Interviewer: The target is a four helix bundle protein from Bacillaceae: MQNKRLYLPDYHNLIVYQKAMDLVDLIKLLKVKLPSKEEQRLWKLVTSIPVRIAYGNSQFYENQKDYSLKMALNSARKVNELLLSISNERAIDQRIFQDLTGITIEICKILSRMINRETK

The starting minibinder is: MTFEEFKKELIKLAKENGNKELVKLLEKMDDPVMVYLSEKLLVIGFPLKGKLYSIIAEGETIEELFSGDFKVVEIDD

Backbone model:
Amino acid sequence: MQNKRLYLPDYHNLIVYQKAMDLVDLIKLLKVKLPSKEEQRLWKLVTSIPVRIAYGNSQFYENQKDYSLKMALNSARKVNELLLSISNERAIDQRIFQDLTGITIEICKILSRMINRETK
Amino acid sequence: MTFEEFKKELIKLAKENGNKELVKLLEKMDDPVMVYLSEKLLVIGFPLKGKLYSIIAEGETIEELFSGDFKVVEIDD
């Protein structure tokens, strides 16, 4: 299936969405055995970022879009907290950890700029 | 390809791989708001009854993504 831009052209081109999917892909590389509840929480928080960006981008009402982006930002901050907690309690590859936190921080910065621009 | 066409293809793949629970879920969901599919990862963001959810499947091949276990998480919490 080549070039299926008919799905959702707007959010696919957003840099913040692309970084959010990079984060999701990188979570597979963490290779740490987590309790089932903690693993579900990690996946819940990590996948909520790109889903909220895509959902917010599809909304025409500014308040609904802004709410979705704020929820994505909140999830990204919680991902960073959870990654720090995991790194403190478990042996993880420090290169993978730095890549994950670096992308997460970058996502937070982009989302903050997007939200602040809407308040002007 | 539209999200409706994507939904039909996802259902077809799940049926071909015998995953009755995934088929049931895909048939109940409203149109997805996000679909990501690679050879090793499937993530679907979708609304259902006013809430947002993620389906996540991990694997090493497309067939494994649709035949294996999957997670469903509510992201509105």
């Amino acid at each position: 299936m080549q070039n299926k831009r008919l799905y959702l052209p707007d959010y696919h081109n957003l840099i913040v969405y692309q970084k959010a999917m990079d984060l999701v892909d990188l979570i597979k590389l963490l290779k740490v055995k987590l309790p089932s509840k903690e693993e579900q929480r990690l996946w819940k928080l990590v996948t909520s970022i790109p889903v909220r960006i895509a959902y917010g981008n599809s909304q025409f009402y500014e308040n609904q879009k802004d709410y979705s982006l704020k929820m994505a930002l909140n999830s990204a901050r919680k991902v960073n907290e959870l990654l720090l907690s995991i790194s403190n309690e478990r042996a993880i590859d420090q290169r993978i950890f730095q890549d994950l936190t670096g992308i997460t921080i970058e996502i937070c910065k982009i989302l903050s700029r997007m939200i602040n621009r809407e308040t002007k | 390809m539209t999200f409706e066409e994507f939904k039909k293809e996802l259902i077809k793949l799940a049926k071909e791989n015998g995953n009755k629970e995934l088929v049931k879920l895909l048939e109940k969901m409203d149109d997805p708001v996000m679909v990501y599919l690679s050879e090793k990862l499937l993530v679907i963001g979708f609304p259902l009854k006013g809430k947002l959810y993620s389906i996540i499947a991990e694997g090493e091949t497309i067939e494994e993504l649709f035949s294996g276990d999957f997670k469903v998480v509510e992201i509105d919490d």

Every structure and binding outcome here is computed rather than measured.

Does V33Y with Y36M favour binding? The binder's Val33 rests on target Tyr55, and its Tyr36 touches target Met21 and hydrogen-bonds to Asp25.

Designer: The pair is predicted to disfavour binding strongly. No reliable pose emerges, so I cannot tell which of these first-strand mutations does the damage.

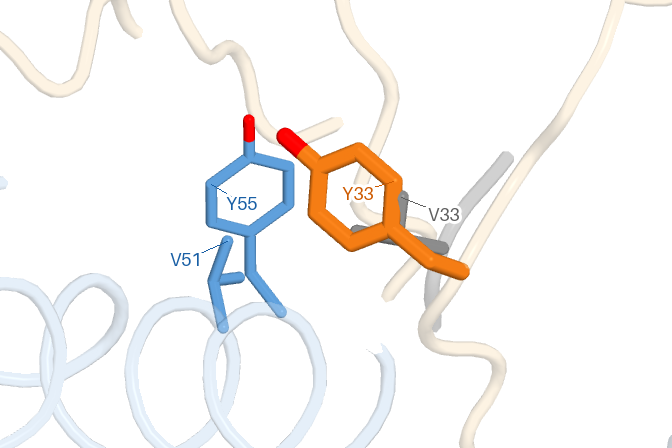
V33Y is shown near target Val51 and Tyr55, with the old side chain gray, the new one orange and target residues blue. In every panel, a dashed line is a polar contact in that particular model; the discussion ignores those that don't recur across predictions.

Interviewer: Is L41P a downgrade? Leu41, in the second strand, only grazes target Val24, Asp25 and Lys28.

Designer: Yes, a large predicted downgrade, again without a trustworthy pose. Proline lacks a backbone amide hydrogen and may disrupt the sheet.

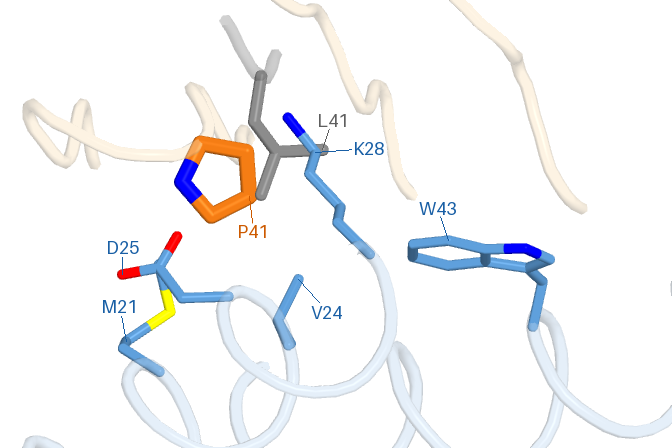
L41P is shown with target Val24, Asp25 and Lys28.

Interviewer: How does F3N compare with the start? Phe3, in the first helix, lies against target Tyr7 and Leu8.

Designer: It is predicted to outperform the start and becomes the current lead. Asn3 hydrogen-bonds to target Tyr11, so a small polar group may suit this spot. Other contacts shift too, including loss of binder Tyr36's bond to target Asp25.

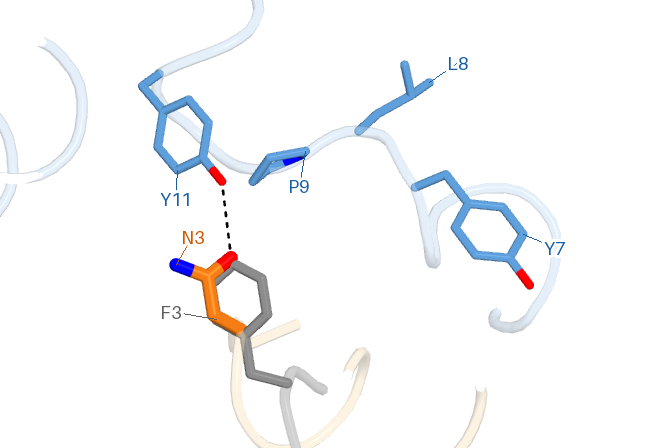
F3N is shown with target Tyr7, Leu8 and Tyr11.

Interviewer: Does Y36T favour or disfavour binding? Tyr36 still leans on target Met21.

Designer: It strongly disfavours predicted binding, leaving no dependable pose. Threonine is probably too short to replace the ring's packing.

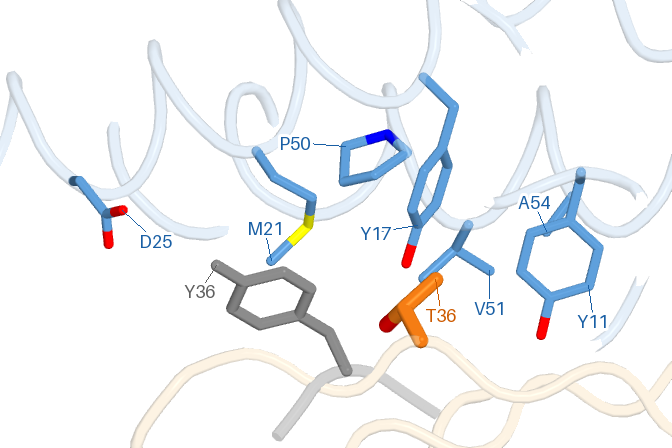
Y36T is shown with target Tyr17, Met21 and Asp25.

Interviewer: Are Y36L, L37N and E58D together a downgrade? Tyr36 meets target Met21, Leu37 brushes target Tyr7, and Glu58 lies against target Lys28 and Trp43.

Designer: Yes, a severe one in the prediction, with the placement uncertain. Losing Tyr36 could be enough, given Y36T, but the other mutations may contribute.

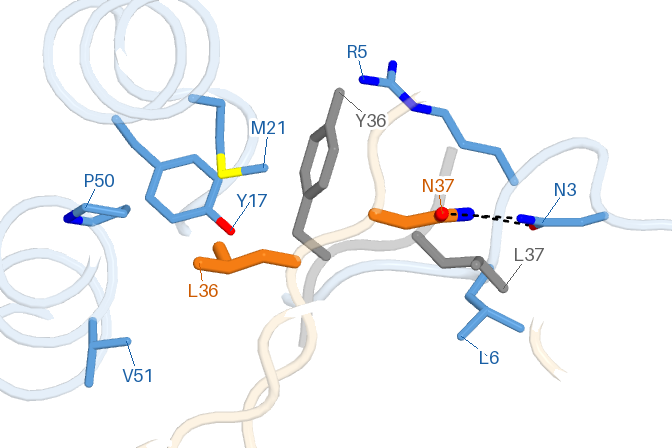
Y36L and L37N are shown with target Leu6, Tyr17 and Met21.

Interviewer: How does the F6K, P32I, V73I mutant fare? Phe6 touches target Tyr7, Pro32 has no lasting contact, and Val73, in the fourth strand, meets target Trp43 and Lys44.

Designer: It is expected to outperform the current lead, and all three mutations are kept. Lys6 hydrogen-bonds to the backbone of target Pro9, Ile32 finds no steady partner, and Ile73 keeps valine's partners. The new bond or a more regular first strand might help, but neither is isolated.

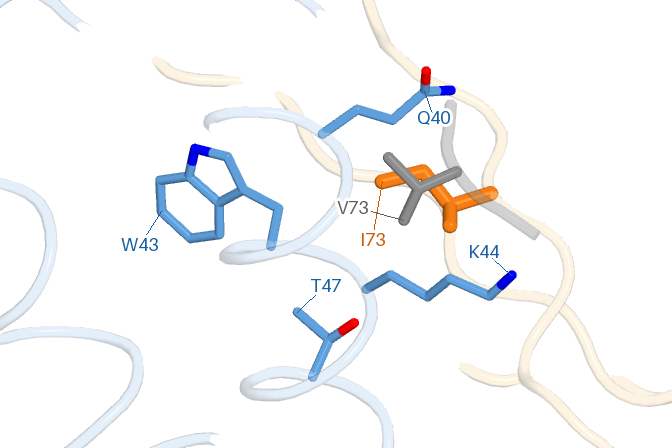
V73I is shown with target Trp43 and Lys44.

Interviewer: What does S38F do for binding? Ser38 sits in a loop, skimming target Lys4 and Arg5.

Designer: It heavily disfavours modelled binding. Phe38 makes no stable contact, and binder Leu37 loses its backbone hydrogen bond to target Tyr7. The ring may be too bulky for this loop.

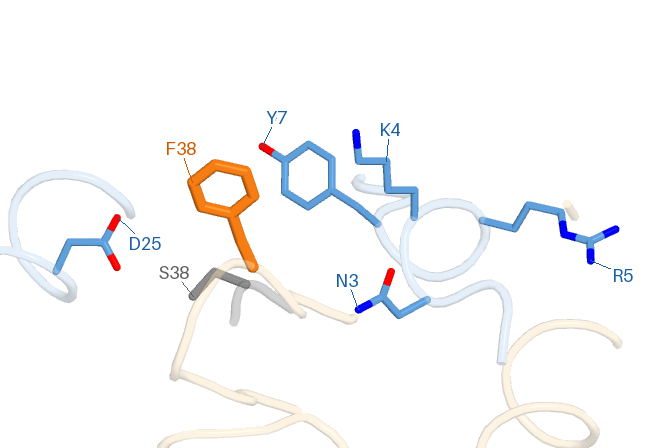
S38F is shown with target Lys4, Arg5 and Tyr7.

Interviewer: Should P47I count as a downgrade? Pro47, in the second strand, has no regular target partner.

Designer: No, it is a predicted upgrade and joins the current lead. Ile47 reaches target Tyr55, while binder Asp76 and Asp77 gain salt bridges to target Arg52 and Lys44. Isoleucine plausibly suits both the strand and the aromatic neighbour. Leu37's backbone bond disappears here too, so that loss alone seems not to explain S38F.

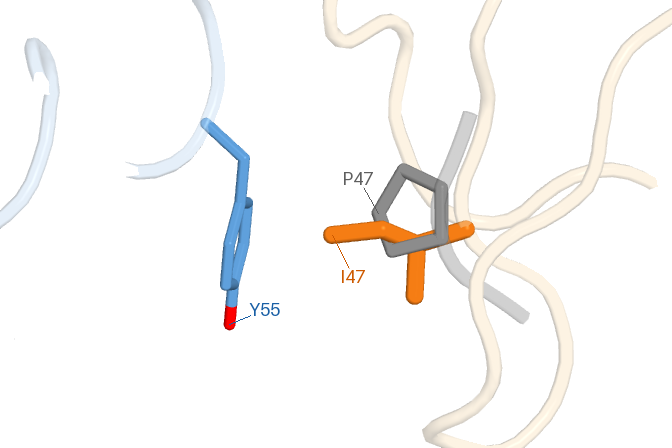
P47I is shown with target Tyr55.

Interviewer: How do V35Y and E63V compare with the current lead? Val35 touches target Leu8 and bonds through its backbone to Asp10, while Glu63 hardly reaches target Gln2.

Designer: The mutant probably matches it in predicted binding and is not kept. The pose shifts, Tyr35 only grazes target Tyr11 and Tyr17, and Val63 has no steady partner. Packing gained elsewhere may offset the losses.

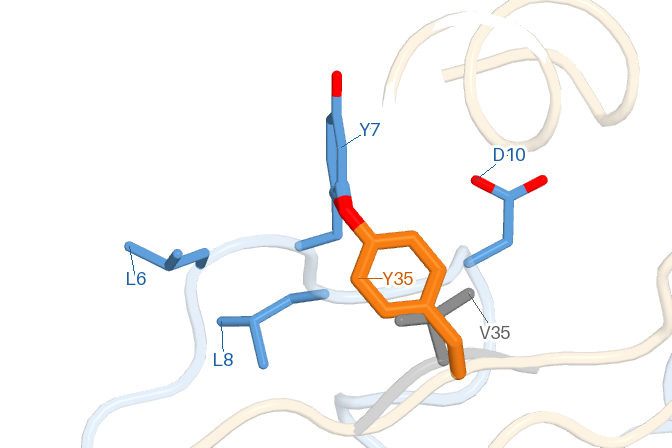
V35Y is shown with target Leu8 and Asp10.

Interviewer: Does the reversion I73V favour binding? Ile73 covers target Trp43 and Lys44.

Designer: It neither favours nor disfavours predicted binding, so Ile73 stays. Val73 retains only target Lys44. This suggests the earlier triple mutant owes more to F6K, P32I or both.

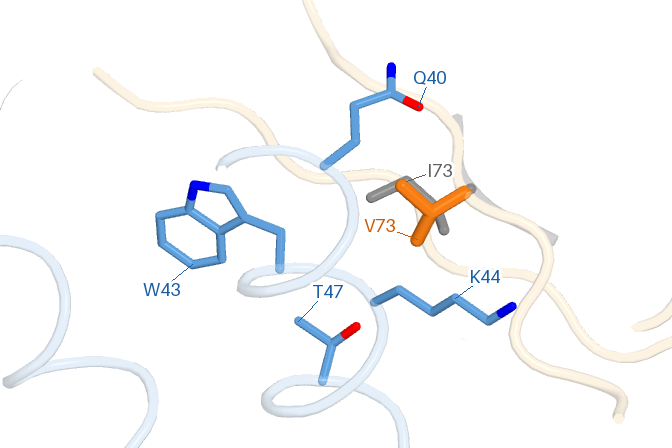
I73V is shown with target Trp43 and Lys44.

Interviewer: Is E9V with M34E and L41F a downgrade? Glu9 touches target Leu8, Met34 nestles among target Tyr17, Val51 and Ala54, and Leu41 meets target Val24 and Asp25.

Designer: Yes, a large computed downgrade. Val9 loses contact, Phe41 lies on target Asp25, Lys28 and Trp43, and Glu34 hydrogen-bonds to target Tyr17 but leaves Val51. A charge in that hydrophobic patch is a likely cost, though the effects are not separated.

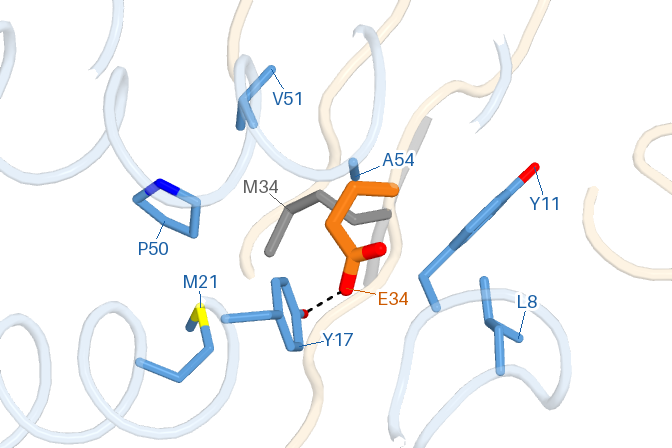
M34E is shown with target Tyr17, Val51 and Ala54.

Interviewer: How does L37I perform? Leu37 now rests on target Leu6.

Designer: It is expected to match the current lead, which stays. Ile37 touches the same residue, so either hydrophobic shape seems adequate.

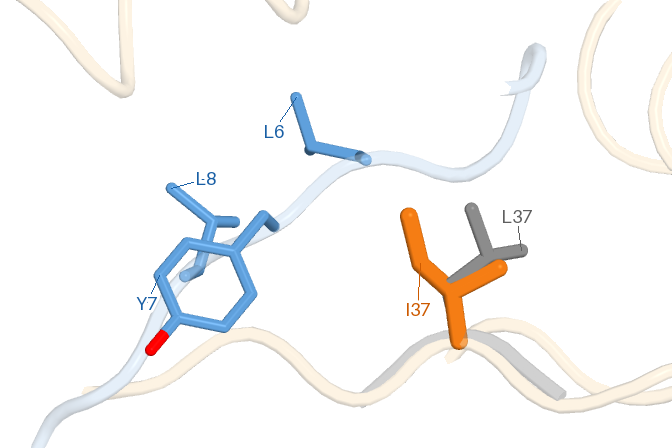
L37I is shown with target Leu6, Tyr7 and Leu8.

Interviewer: Does L13M help or hinder binding? Leu13, in the first helix, makes no consistent target contact.

Designer: Neither, by prediction, and it is not retained. Met13 reaches target Leu6, but that extra contact apparently adds little.

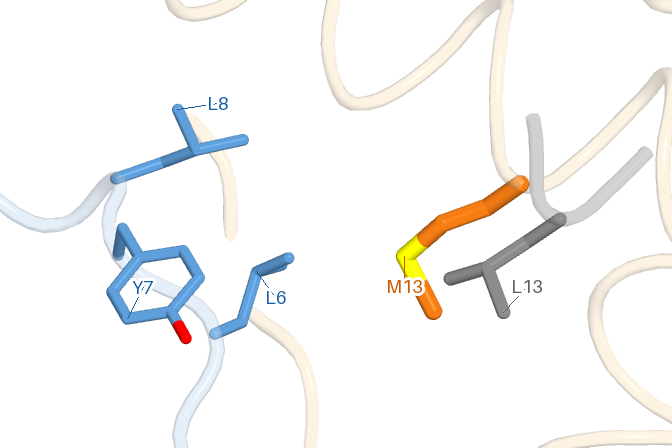
L13M is shown with target Leu6, Tyr7 and Leu8.

Interviewer: Are M34F, I56V and G59T a downgrade? Met34 contacts target Tyr17, Val51 and Ala54, Ile56 spans target Trp43 and Thr47, and Gly59 skims target Lys28.

Designer: Yes, predicted binding falls sharply. Phe34 adds target Met21 and Pro50, Val56 loses target Thr47, and Thr59 has no lasting partner. Crowding at 34, shorter reach at 56 or a stiffer loop at 59 could each matter.

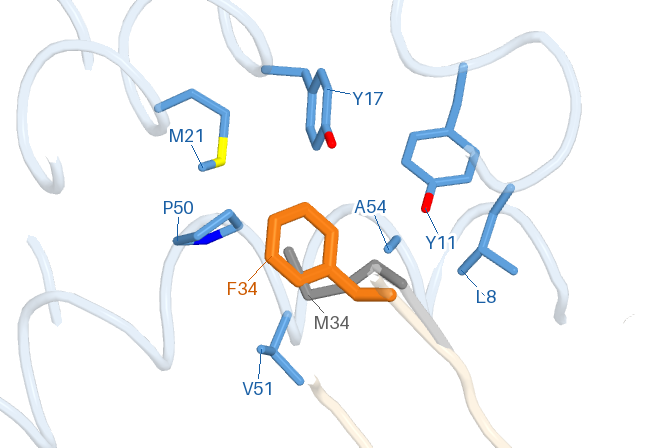
M34F is shown with target Tyr17, Met21, Pro50 and Val51.

Interviewer: How do E9R, E39N and L41N fare? Glu9 meets target Leu8, Glu39 has no settled contact, and Leu41 touches target Val24 and Asp25.

Designer: They roughly match the current lead in the prediction and are left out. Arg9 and Asn39 lack steady partners, while Asn41 keeps target Val24 and hydrogen-bonds to Asp25. Position 41 apparently tolerates polarity, which supports a backbone explanation for L41P.

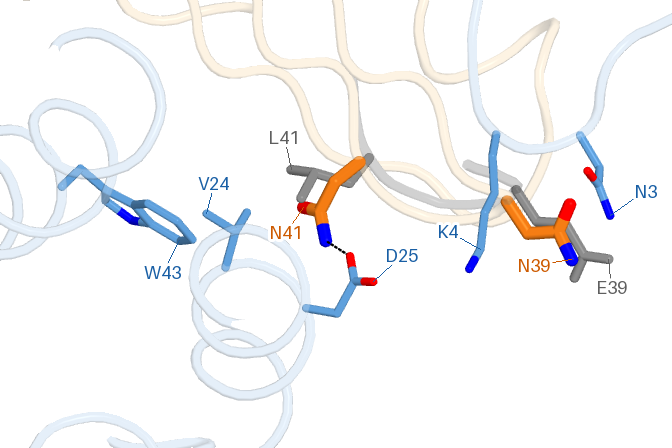
L41N and E39N are shown with target Lys4, Val24 and Asp25.

Interviewer: Does S38T with L48Y favour binding? Ser38 now just brushes target Asp25, and Leu48, in the second strand, has no persistent contact.

Designer: The pair favours predicted binding and enters the current lead. Thr38 lightly touches target Lys4, Arg5 and Leu6, and Tyr48 gains no stable partner. These contacts do not explain the improvement.

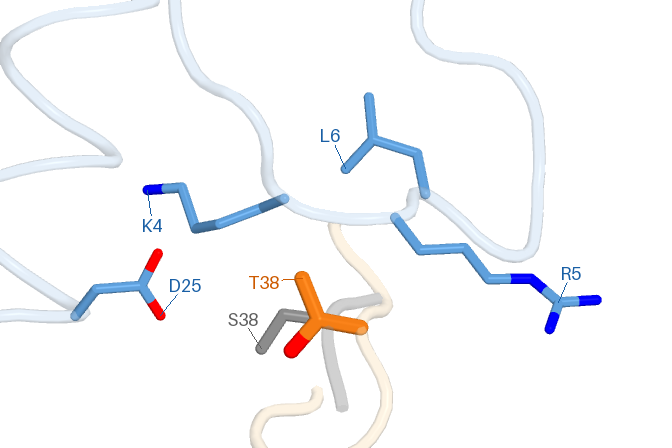
S38T is shown with target Lys4, Arg5, Leu6 and Asp25.

Interviewer: Is L13D with E58F a downgrade? Leu13 lacks a regular partner, while Glu58, in the third strand, lies against target Lys28 and Trp43.

Designer: Yes, a predicted downgrade. Asp13 forms a salt bridge with target Arg5 and Phe58 keeps glutamate's neighbours, but binder Ile56 loses target Thr47. Aspartate may weaken the helix, or target Lys28 may prefer an acidic neighbour.

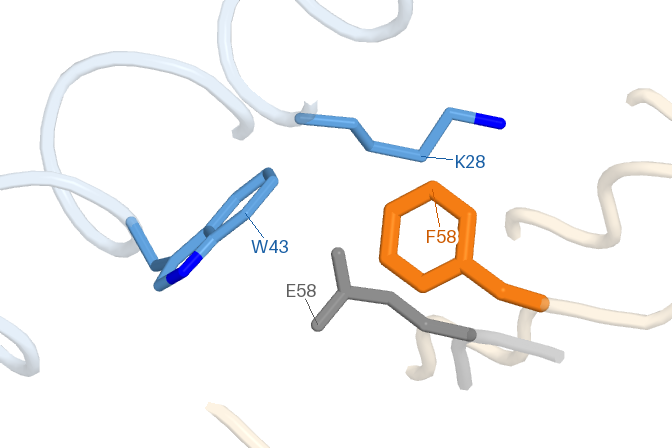
E58F is shown with target Lys28 and Trp43.

Interviewer: How do K40W and L52W compare? Lys40's backbone hydrogen-bonds to target Lys28, and Leu52, in the third strand, rests on target Arg52 and Tyr55.

Designer: The mutant is expected to underperform the current lead by far. Trp40 keeps the bond and Trp52 adds target Val51, but binder Ile47 loses target Tyr55 and binder Asp77 loses its salt bridge. Trp52 may crowd its neighbours, though Trp40 could share the blame.

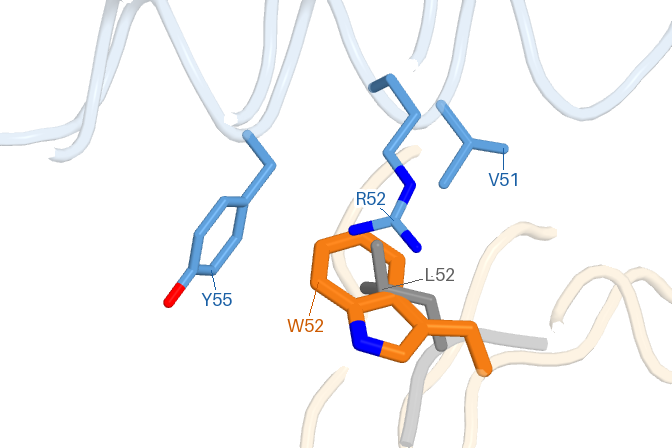
L52W is shown with target Val51, Arg52 and Tyr55.

Interviewer: Does M34F alone favour binding? Met34 still sits among target Tyr17, Val51 and Ala54.

Designer: It strongly disfavours computed binding. Phe34 picks up target Met21 and Pro50 but loses Ala54. Flexible methionine probably fits this patch better than a rigid ring, and this mutation could by itself account for the drop seen alongside I56V and G59T.

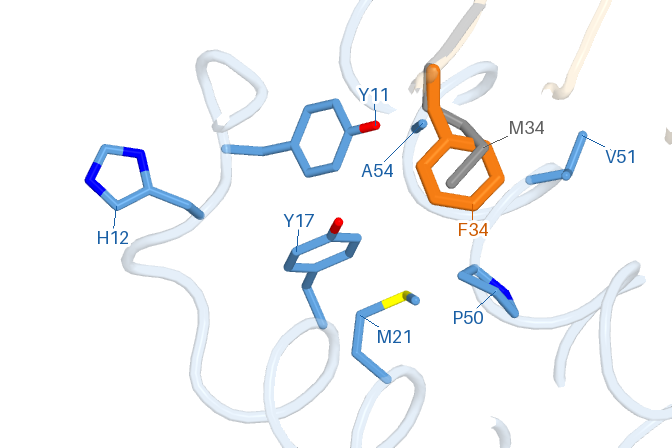
M34F is shown with target Tyr17, Met21, Val51 and Ala54.

Interviewer: Which design is best overall?

Designer: The current lead, carrying F3N, F6K, P32I, S38T, P47I, L48Y and V73I. It is predicted to bind far better than the start, with a confidently modelled interface.

Its sequence is: MTNEEKKKELIKLAKENGNKELVKLLEKMDDIVMVYLTEKLLVIGFIYKGKLYSIIAEGETIEELFSGDFKVIEIDD

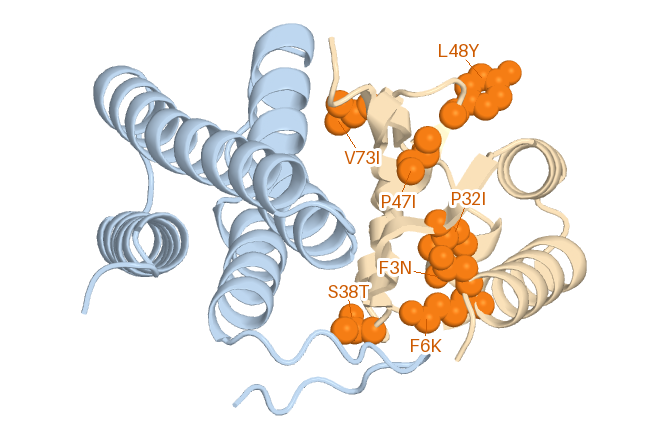
The whole final complex is shown with the target pale blue, the binder pale orange and side chains that differ from the start as orange spheres.

Interviewer: What does this target want from a binder?

Designer: The predictions favour a largely hydrophobic sheet laid across its helices. The clearest preferences are flexible methionine at binder position 34, against target Tyr17, Val51 and Ala54, and tyrosine at 36, against target Met21 and Asp25. Isoleucine at 47 helps, joining binder Val33 and Leu52 around target Tyr55. Binder Ile56 and Ile73 cover target Trp43, although valine does about as well at 73.

Polar contacts complete the modelled interface. Binder Ser54 hydrogen-bonds to target Thr47, binder Glu58 sits by target Lys28, and binder Asp76 and Asp77 pair with target Arg52 and Lys44. Near the target's N-terminal loop, asparagine is favoured over phenylalanine at binder position 3. Lys6 with Ile32, and Thr38 with Tyr48, have support only in combination.

The predictions argue against proline at 41, phenylalanine at 34 or 38, and replacing Tyr36. Less directly, they caution against a charge at 34 or tryptophan at 52. They appear to favour side chains that fit the available space and suit the backbone, since merely touching more of the target is not enough.